Interviewer: The target is UPF0235 protein A2Y07_10815, from Planctomycetota.

Target sequence: MGDAVEQAGSDVIINLKIVPGSSKTAISGLLDGRLKIKIAAPPEKGKANECLIDFLAGRLGVKKNDLSVISGQTSPVKQVRACCVTVEKVRQKLGL

Starting nanobody, numbered sequentially along the chain: QVQLVETGGGLVQAGGSLRLSCAASGNISSFAAMGWYRQAPGKQRELVAAISSTGKTGYADSVQGRFTISRDNAKNAVYLQMNSLTPEDTAVYFCNARDPSTSRNPTAGLYWGQGTQVTVSS

Predicted complex (target, then binder):
Amino acid sequence: MGDAVEQAGSDVIINLKIVPGSSKTAISGLLDGRLKIKIAAPPEKGKANECLIDFLAGRLGVKKNDLSVISGQTSPVKQVRACCVTVEKVRQKLGL
Amino acid sequence: QVQLVETGGGLVQAGGSLRLSCAASGNISSFAAMGWYRQAPGKQRELVAAISSTGKTGYADSVQGRFTISRDNAKNAVYLQMNSLTPEDTAVYFCNARDPSTSRNPTAGLYWGQGTQVTVSS
């Protein structure tokens, strides 16, 4: 069963679907077992990833360096690793 | 080959303390994250505490304020100070570590110890 967030050792993997070019960055629900996030950034290289990381860091209460895009650097289907957090806390912070 | 070895488990009365240690051996680079899981009989393994190479920590709510994780980066070692223990803390405790790989596989570079028993009697 696909889950949008998973515990992988000491880290949480966040499975995402990104919609760039939106007016506001916001979580917009689940899509195919991925957390759908609208991104208020142009689709240009790296801009959407920067916005995504800033949003998640703020939402999770972690530093940007605690997050990394580990899959889908140039794809709307992405995985982000959150270092040293429990999956329960990530679900709580993301409203899941 | 990387091997994680846990020590410090044992039997302790409720309210007591134990300190777990875990050290890595083998030909390894520094770990990006280290942590402790536990598994009680009939339950799923759960993350108890984690610490990054820069000192960021995370704890399960059930141990927050009672357990303290720390690490020694030079030794690739991680420690868990467990205070105010209760019988609900009885479990096998496993050390976990992740190397700094940028692999797209989220389970790549994960290493596990064999576990050490902690038993808290009433």
């Amino acid at each position: 069963m696909g889950d949008a967030v998973e515990q992988a050792g000491s880290d949480v993997i966040i499975n995402l679907k990104i919609v760039p070019g939106s007016s506001k960055t916001a979580i917009s629900g689940l899509l195919d077992g991925r957390l759908k996030i609208k991104i208020a950034a142009p689709p240009e290289k790296g801009k959407a990833n920067e916005c995504l990381i800033d949003f998640l860091a703020g939402r999770l209460g972690v530093k940007k360096n605690d997050l990394s895009v580990i899959s889908g650097q140039t794809s709307p289907v992405k995985q982000v690793r959150a270092c040293c957090v429990t999956v329960e806390k990530v679900r709580q912070k993301l409203g899941l | 080959q990387v091997q994680l070895v846990e020590t410090g488990g044992g039997l302790v009365q409720a309210g007591g303390s134990l300190r777990l240690s875990c050290a890595a051996s083998g030909n390894i680079s520094s770990f990006a994250a280290m942590g402790w899981y536990r598994q009680a009989p009939g339950k799923q393994r759960e993350l108890v505490a984690a610490i990054s190479s820069t000192g960021k920590t995370g704890y399960a709510d059930s141990v927050q304020g009672r357990f303290t994780i720390s690490r020694d980066n030079a030794k690739n070692a991680v420690y868990l100070q467990m205070n105010s223990l209760t019988p609900e803390d009885t479990a096998v405790y496993f050390c976990n570590a992740r190397d700094p790989s940028t692999s797209r596989n989220p389970t790549a570079g994960l290493y596990w110890g064999q576990g050490t028993q902690v038993t808290v009697s009433s």

Designer: The structures and binding effects discussed here are inferred by computation, not measured.

Interviewer: The first design makes three binder substitutions: A50T and Y59Q in CDR2, and R98D in CDR3. A50 rests against target S10 and C84, and Y59 grazes target T86 and K89. R98 forms a salt bridge with target D11 and lies against target R81, despite their like charges. Is this variant worse at binding than the starting nanobody?

Designer: Yes, it is predicted to be far worse, with no reliable binding arrangement. Aspartate would face target D11 with another negative charge, and threonine may crowd the space around A50. With three substitutions together, I can't assign the blame.

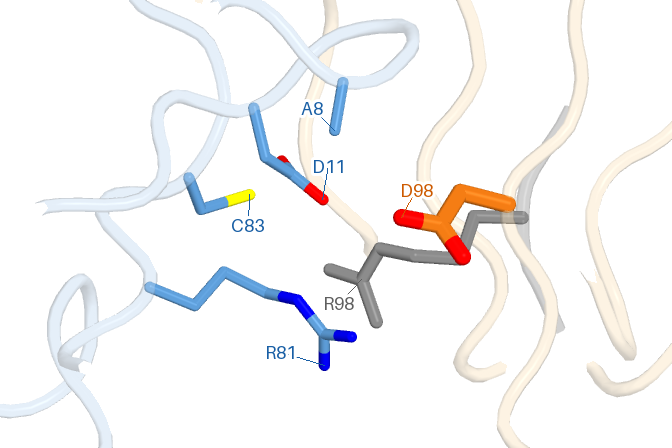
R98D, with the variant laid onto the earlier pose near target A8, D11, R81 and C83, shows the old side chain in gray, the new in orange and target residues in blue. In every panel, a dashed line is a polar contact in that particular model; the discussion ignores those that don't recur across predictions.

Interviewer: The starting nanobody remains the incumbent, then. Its CDR3 residue T102 has no lasting contact with the target. Could T102G boost affinity?

Designer: Yes, it is predicted to, and this design becomes the incumbent. The glycine only brushes target R81, which hardly explains the gain. Glycine allows backbone angles that threonine disfavors, so the loop may settle more comfortably.

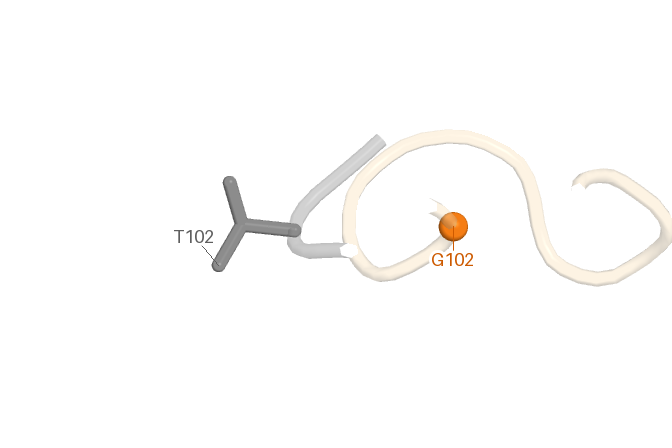
T102G is shown with the old binder laid onto the new pose and no target residue close enough to draw.

Interviewer: Next come T57E in CDR2, with N96Y and R98W in CDR3. T57 lightly touches target C84, N96 skims target G9 and S10, and R98 pairs with target D11. Does the combination improve binding, or is it a liability?

Designer: It's a severe predicted liability, and no convincing complex emerges. Tryptophan cannot replace the salt bridge, and two new aromatic rings may be too bulky beside the target's G9–S10 loop. The individual effects remain unresolved.

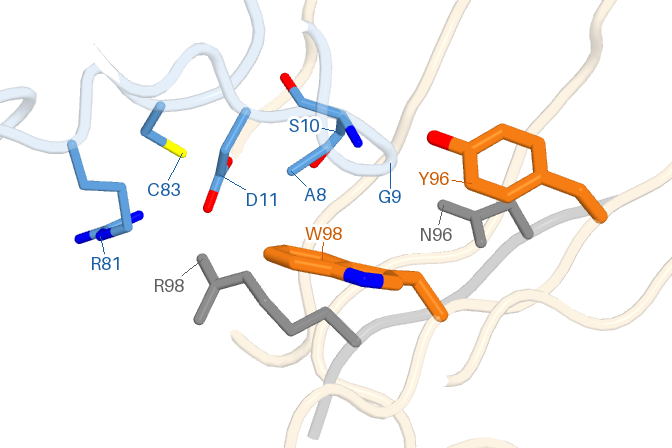
R98W and N96Y are shown with target A8, G9, S10, D11, R81 and C83.

Interviewer: S103, also in CDR3, makes glancing contact with target I70 and R81. Is the S103R variant worse at binding than the incumbent?

Designer: Yes, the prediction is worse. Arginine reaches the same two residues just as lightly, while binder K56 trades its hydrogen bond to the backbone of target C84 for simple packing. Extra positive charge near target R81 may be unwelcome.

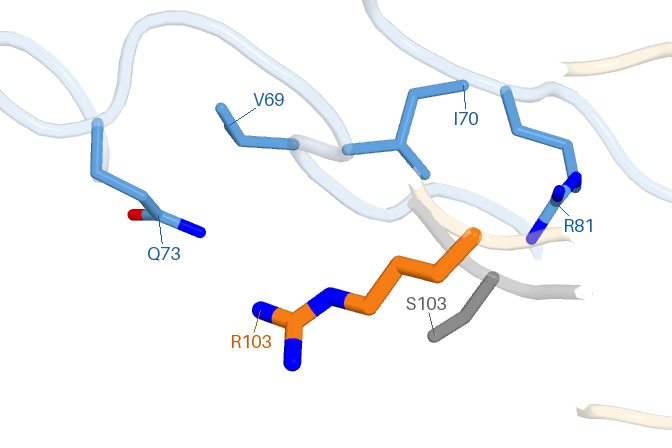
S103R is shown with target V69, I70, Q73 and R81.

Interviewer: Take Y59H, R98N and P106I together. Y59 grazes target T86, R98 bridges to target D11, and P106 in CDR3 sits against target I13. Could these strengthen binding?

Designer: No, predicted binding falls sharply. Histidine and isoleucine keep the old contacts, and N98 hydrogen-bonds to target D11 and the backbone of target S10. But the salt bridge is gone, as is binder K56's hydrogen bond to target C84. Neutral hydrogen bonds may be a poor replacement for the charge pair, though the other substitutions could contribute.

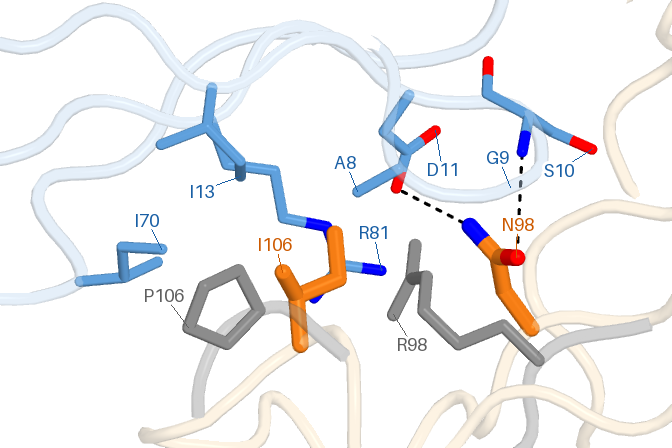
R98N and P106I are shown with target A8, G9, S10, D11, I13, I70 and R81.

Interviewer: Another design combines S52V, R98W and R104D. S52 in CDR2 brushes target C83 and C84, R98 meets target D11 and R81, and R104 in CDR3 just reaches target I70. Do they help or hurt?

Designer: They are predicted to hurt badly, leaving no dependable pose. Losing the partner for target D11 is a plausible cause, but the design also reverses a loop charge and removes a hydroxyl from CDR2.

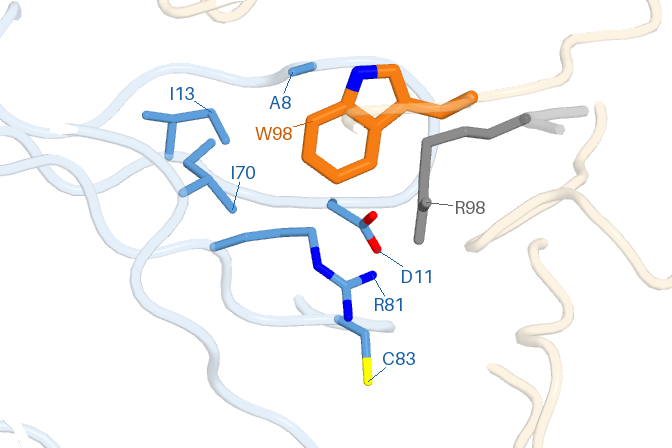
R98W is shown with target A8, D11, I13, I70, R81 and C83.

Interviewer: What about P106E alone, replacing the proline that lies against target I13? Is that variant worse than the incumbent?

Designer: Yes, far worse in the prediction. Glutamate finds no stable contact, and binder K56 loses its hydrogen bond to target C84. I13 offers a nonpolar surface on a strand, which probably suits proline's ring much better than a carboxylate. Proline may also help hold CDR3 in shape.

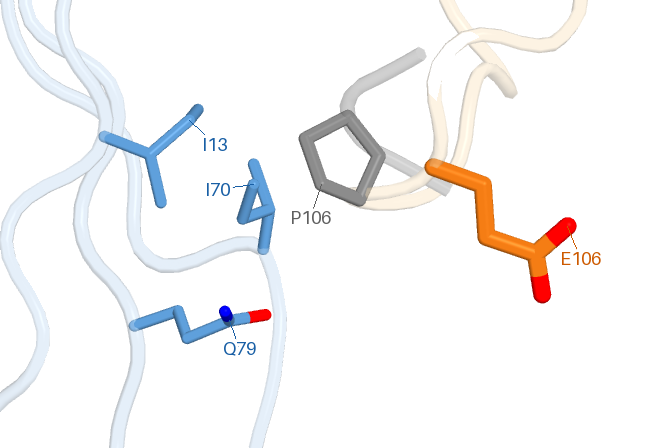
P106E is shown with target I13, I70 and Q79.

Interviewer: Binder A50 nestles against S10 and C84, both in target loops. Could A50P raise affinity?

Designer: No, it is expected to reduce affinity greatly, and the binder has no trustworthy placement. Proline is larger than alanine, restricts the backbone and lacks an amide hydrogen, so it may both crowd the contact and distort the start of CDR2.

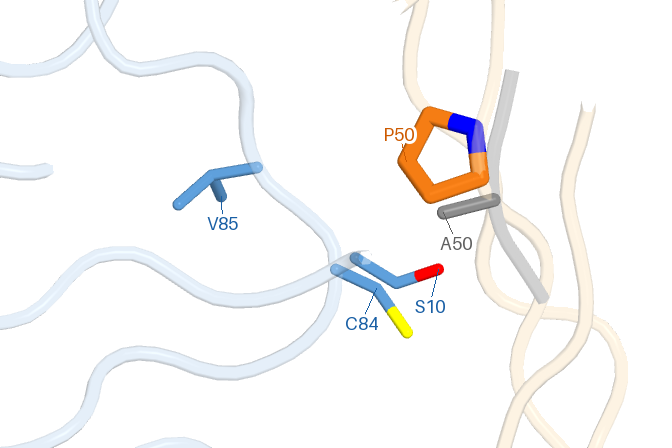
A50P is shown with target S10, C84 and V85.

Interviewer: M34 in CDR1 has only a faint contact with target S10. Does M34N improve binding, or is it a liability?

Designer: It's a predicted liability. The backbones of binder N34 and G35 both gain hydrogen bonds to target S10, while K56 loses its bond to target C84. This methionine usually points into a nanobody's core, so a polar replacement may disturb the loops' support. New hydrogen bonds don't guarantee a better design.

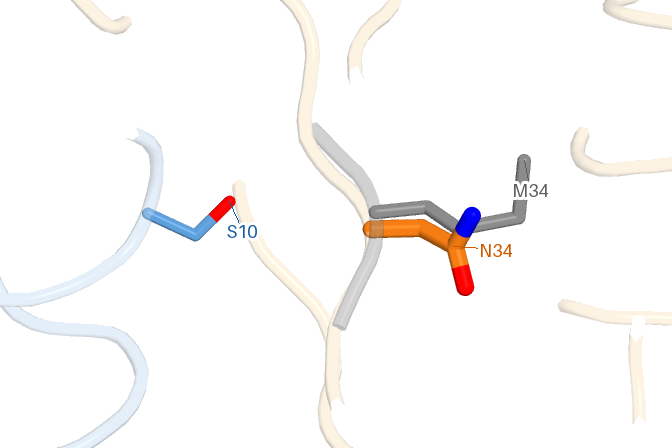
M34N is shown with target S10.

Interviewer: L110 in CDR3 leans on target G9. Is the L110I variant worse at binding than the incumbent?

Designer: No, it is predicted to be better, and it becomes the incumbent, retaining T102G. Isoleucine packs against target A8 instead. It is just as nonpolar but branches closer to the backbone, which may fit better where the target's strand enters the loop.

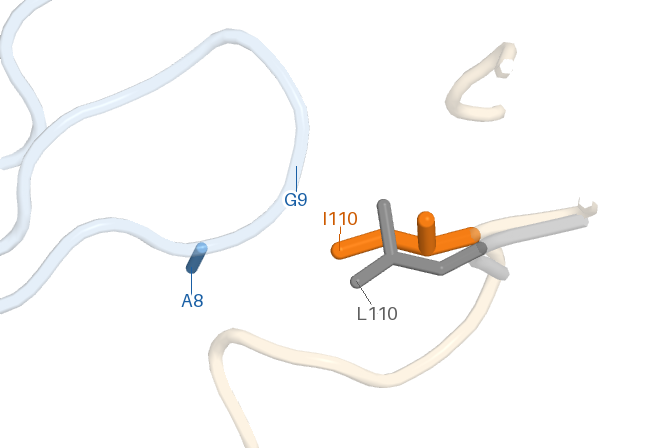
L110I is shown with target A8 and G9.

Interviewer: Back to A50 and its contacts with target S10 and C84. Could A50Q boost binding?

Designer: No, modelled binding drops steeply, with no credible docking position. Glutamine lacks proline's backbone restrictions, yet fares similarly. Both are larger than alanine, as is the threonine in the first design, so lack of room is the simplest shared explanation.

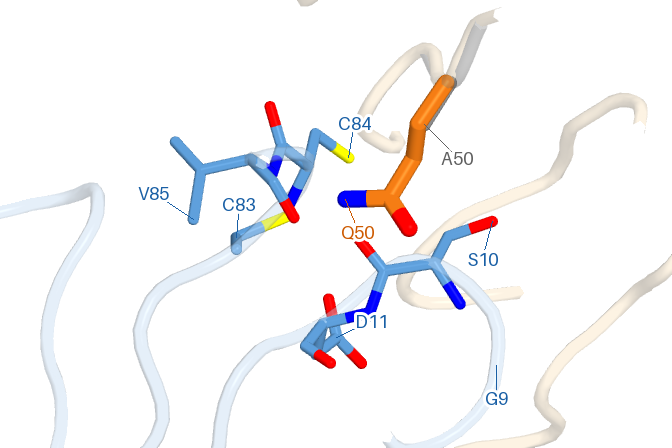
A50Q is shown with the variant laid onto the earlier pose, near target G9, S10, D11, C83, C84 and V85.

Interviewer: Now G35H, K56W and R98W. G35 in CDR1 skims target S10, K56 in CDR2 lies along target V62 and D66, and R98 pairs with target D11. Is this an improvement or a liability?

Designer: A large predicted liability, and the binder sits differently. H35 packs against target S71 and hydrogen-bonds to Q79. W56 contacts target N15, R34 and Q79, and hydrogen-bonds to the backbone of G33. W98 covers target D11, I13, I70 and R81. The added bulk may prevent the original fit, and these contacts apparently don't compensate.

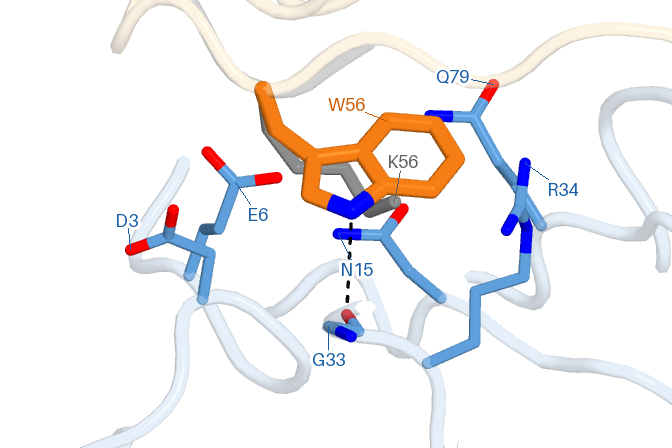
K56W is shown with the old binder laid onto the new pose, near target D3, E6, N15, G33, R34 and Q79.

Interviewer: Binder T57 only grazes target C84. Is the T57M variant worse than the incumbent?

Designer: No, its predicted binding is equivalent, so the incumbent stays. Methionine makes the same marginal contact, suggesting that its extra length finds little to engage.

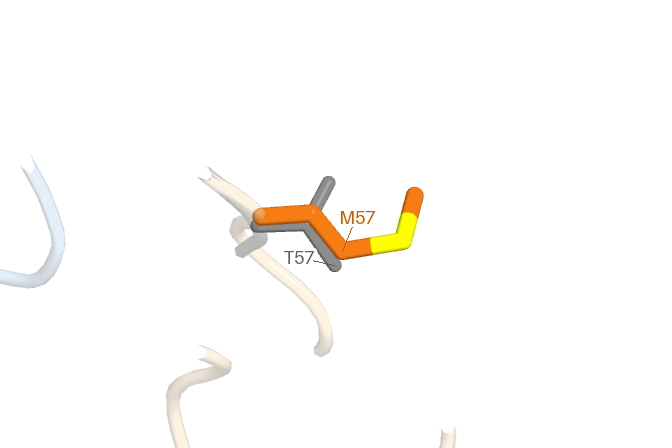
T57M is shown with no target residue close enough to draw.

Interviewer: Its CDR2 neighbor G58 also brushes target C84. Could G58K increase affinity?

Designer: No, affinity is predicted to fall heavily, and no pose is well supported. A light contact needn't mean spare room. Glycine may allow a close approach to the target's C84 loop that a long, charged side chain obstructs.

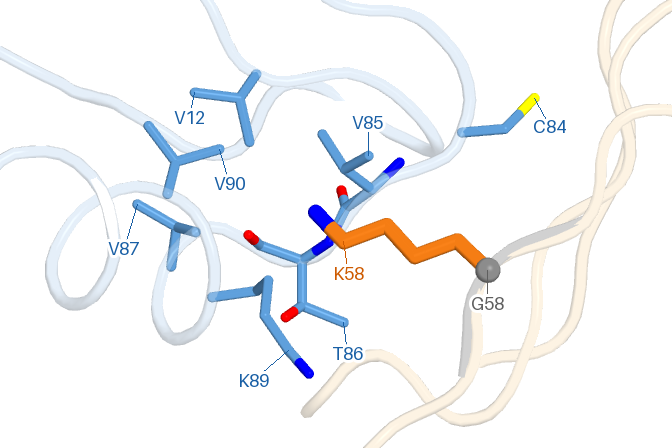
G58K is shown with the variant laid onto the earlier pose, near target V12, C84, V85, T86, V87, K89 and V90.

Interviewer: S101 in CDR3 just touches target R81. Does S101D improve binding, or is it a liability?

Designer: Neither; it's predicted to be neutral and isn't adopted. Aspartate could attract arginine, but the contact stays faint and no salt bridge forms. They may be too far apart or too exposed to water.

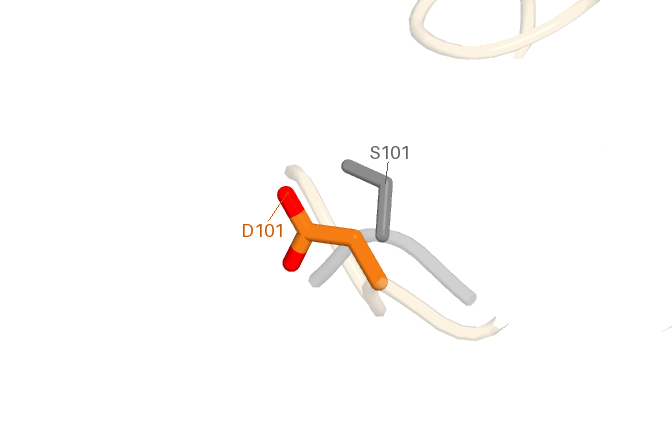
S101D is shown with no target residue close enough to draw.

Interviewer: Consider I51F and S52M in CDR2, plus R98A. I51 grazes target C84, S52 skims target C83 and C84, and R98 holds the salt bridge to target D11. Is this variant worse than the incumbent?

Designer: Yes, it is computed to be much worse, in an altered pose. F51 has no consistent contact, M52 packs against target E6, A8 and I13, and A98 merely brushes target Q7 and G9. Removing the charge pair while enlarging CDR2 may dislodge the binder, but I can't separate those effects.

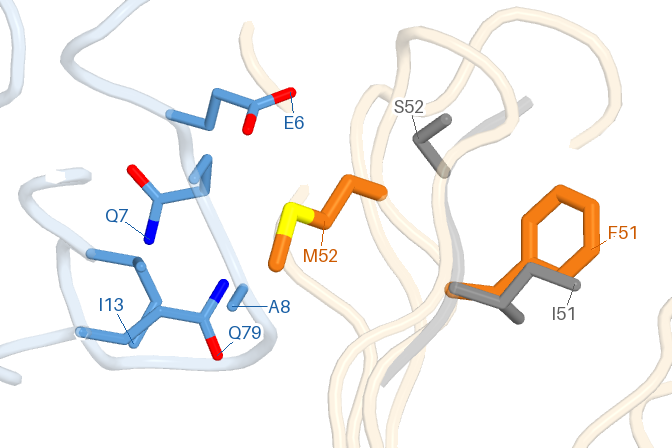
S52M and I51F are shown with the old binder laid onto the new pose, near target E6, Q7, A8, I13 and Q79.

Interviewer: The next design joins T57M, N96T and S101D. In the incumbent, T57 grazes target C84, N96 hydrogen-bonds to target S10, and S101 brushes target R81. Could they boost binding together?

Designer: Yes, predicted binding improves, and all three are kept. M57 still grazes target C84, while T96 and D101 have no persistent contacts. Binder R98 now also packs against target D11, so CDR3 may seat it better. T57M and S101D were each neutral alone, which hints at N96T, but without that single variant the gain belongs to the combination.

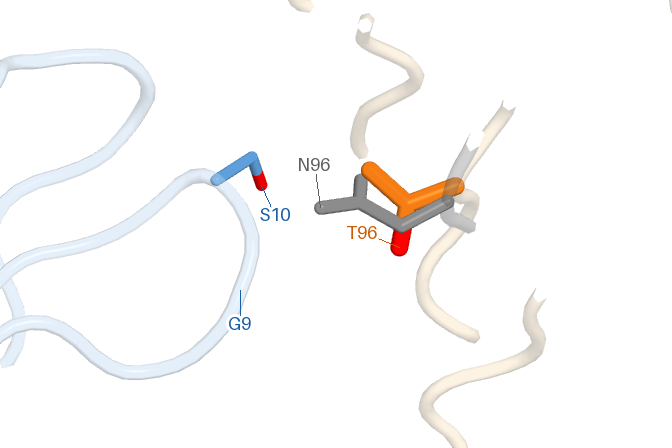
N96T is shown with target G9 and S10.

Interviewer: Which design is best overall?

Designer: That one, carrying T57M, N96T, S101D, T102G and L110I. It is predicted to bind far better than the starting nanobody, with a confidently modelled interface.

Final sequence: QVQLVETGGGLVQAGGSLRLSCAASGNISSFAAMGWYRQAPGKQRELVAAISSTGKMGYADSVQGRFTISRDNAKNAVYLQMNSLTPEDTAVYFCTARDPDGSRNPTAGIYWGQGTQVTVSS

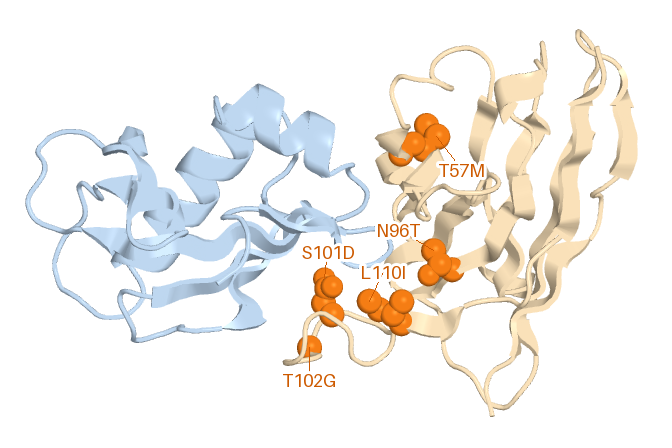
The whole final complex shows the target in pale blue, the binder in pale orange and side chains that differ from the start as orange spheres.

Interviewer: What does this target want from a binder?

Designer: The predictions favor keeping the original anchors. In the binder's framework, aromatic Y37 packs against target G9 and hydrogen-bonds to its backbone, nonpolar L47 covers target Q7, S10 and T86, and acidic D61 pairs with target K89. In CDR2, a small A50 fits against target S10 and C84, while K56 lies along target D66 and hydrogen-bonds to the backbone of C84.

In CDR3, they favor arginine at 98 for target D11, despite nearby target R81. Every design replacing it fares far worse, although none changes it alone. They also favor proline at 106 against target I13 and I70, glycine at 102 and isoleucine at 110.

The predictions argue against larger residues at binder positions 50 and 58, glutamate at 106, arginine at 103 and asparagine at 34. The modelled gains come from modest changes around the anchors, with the salt bridge to target D11 intact.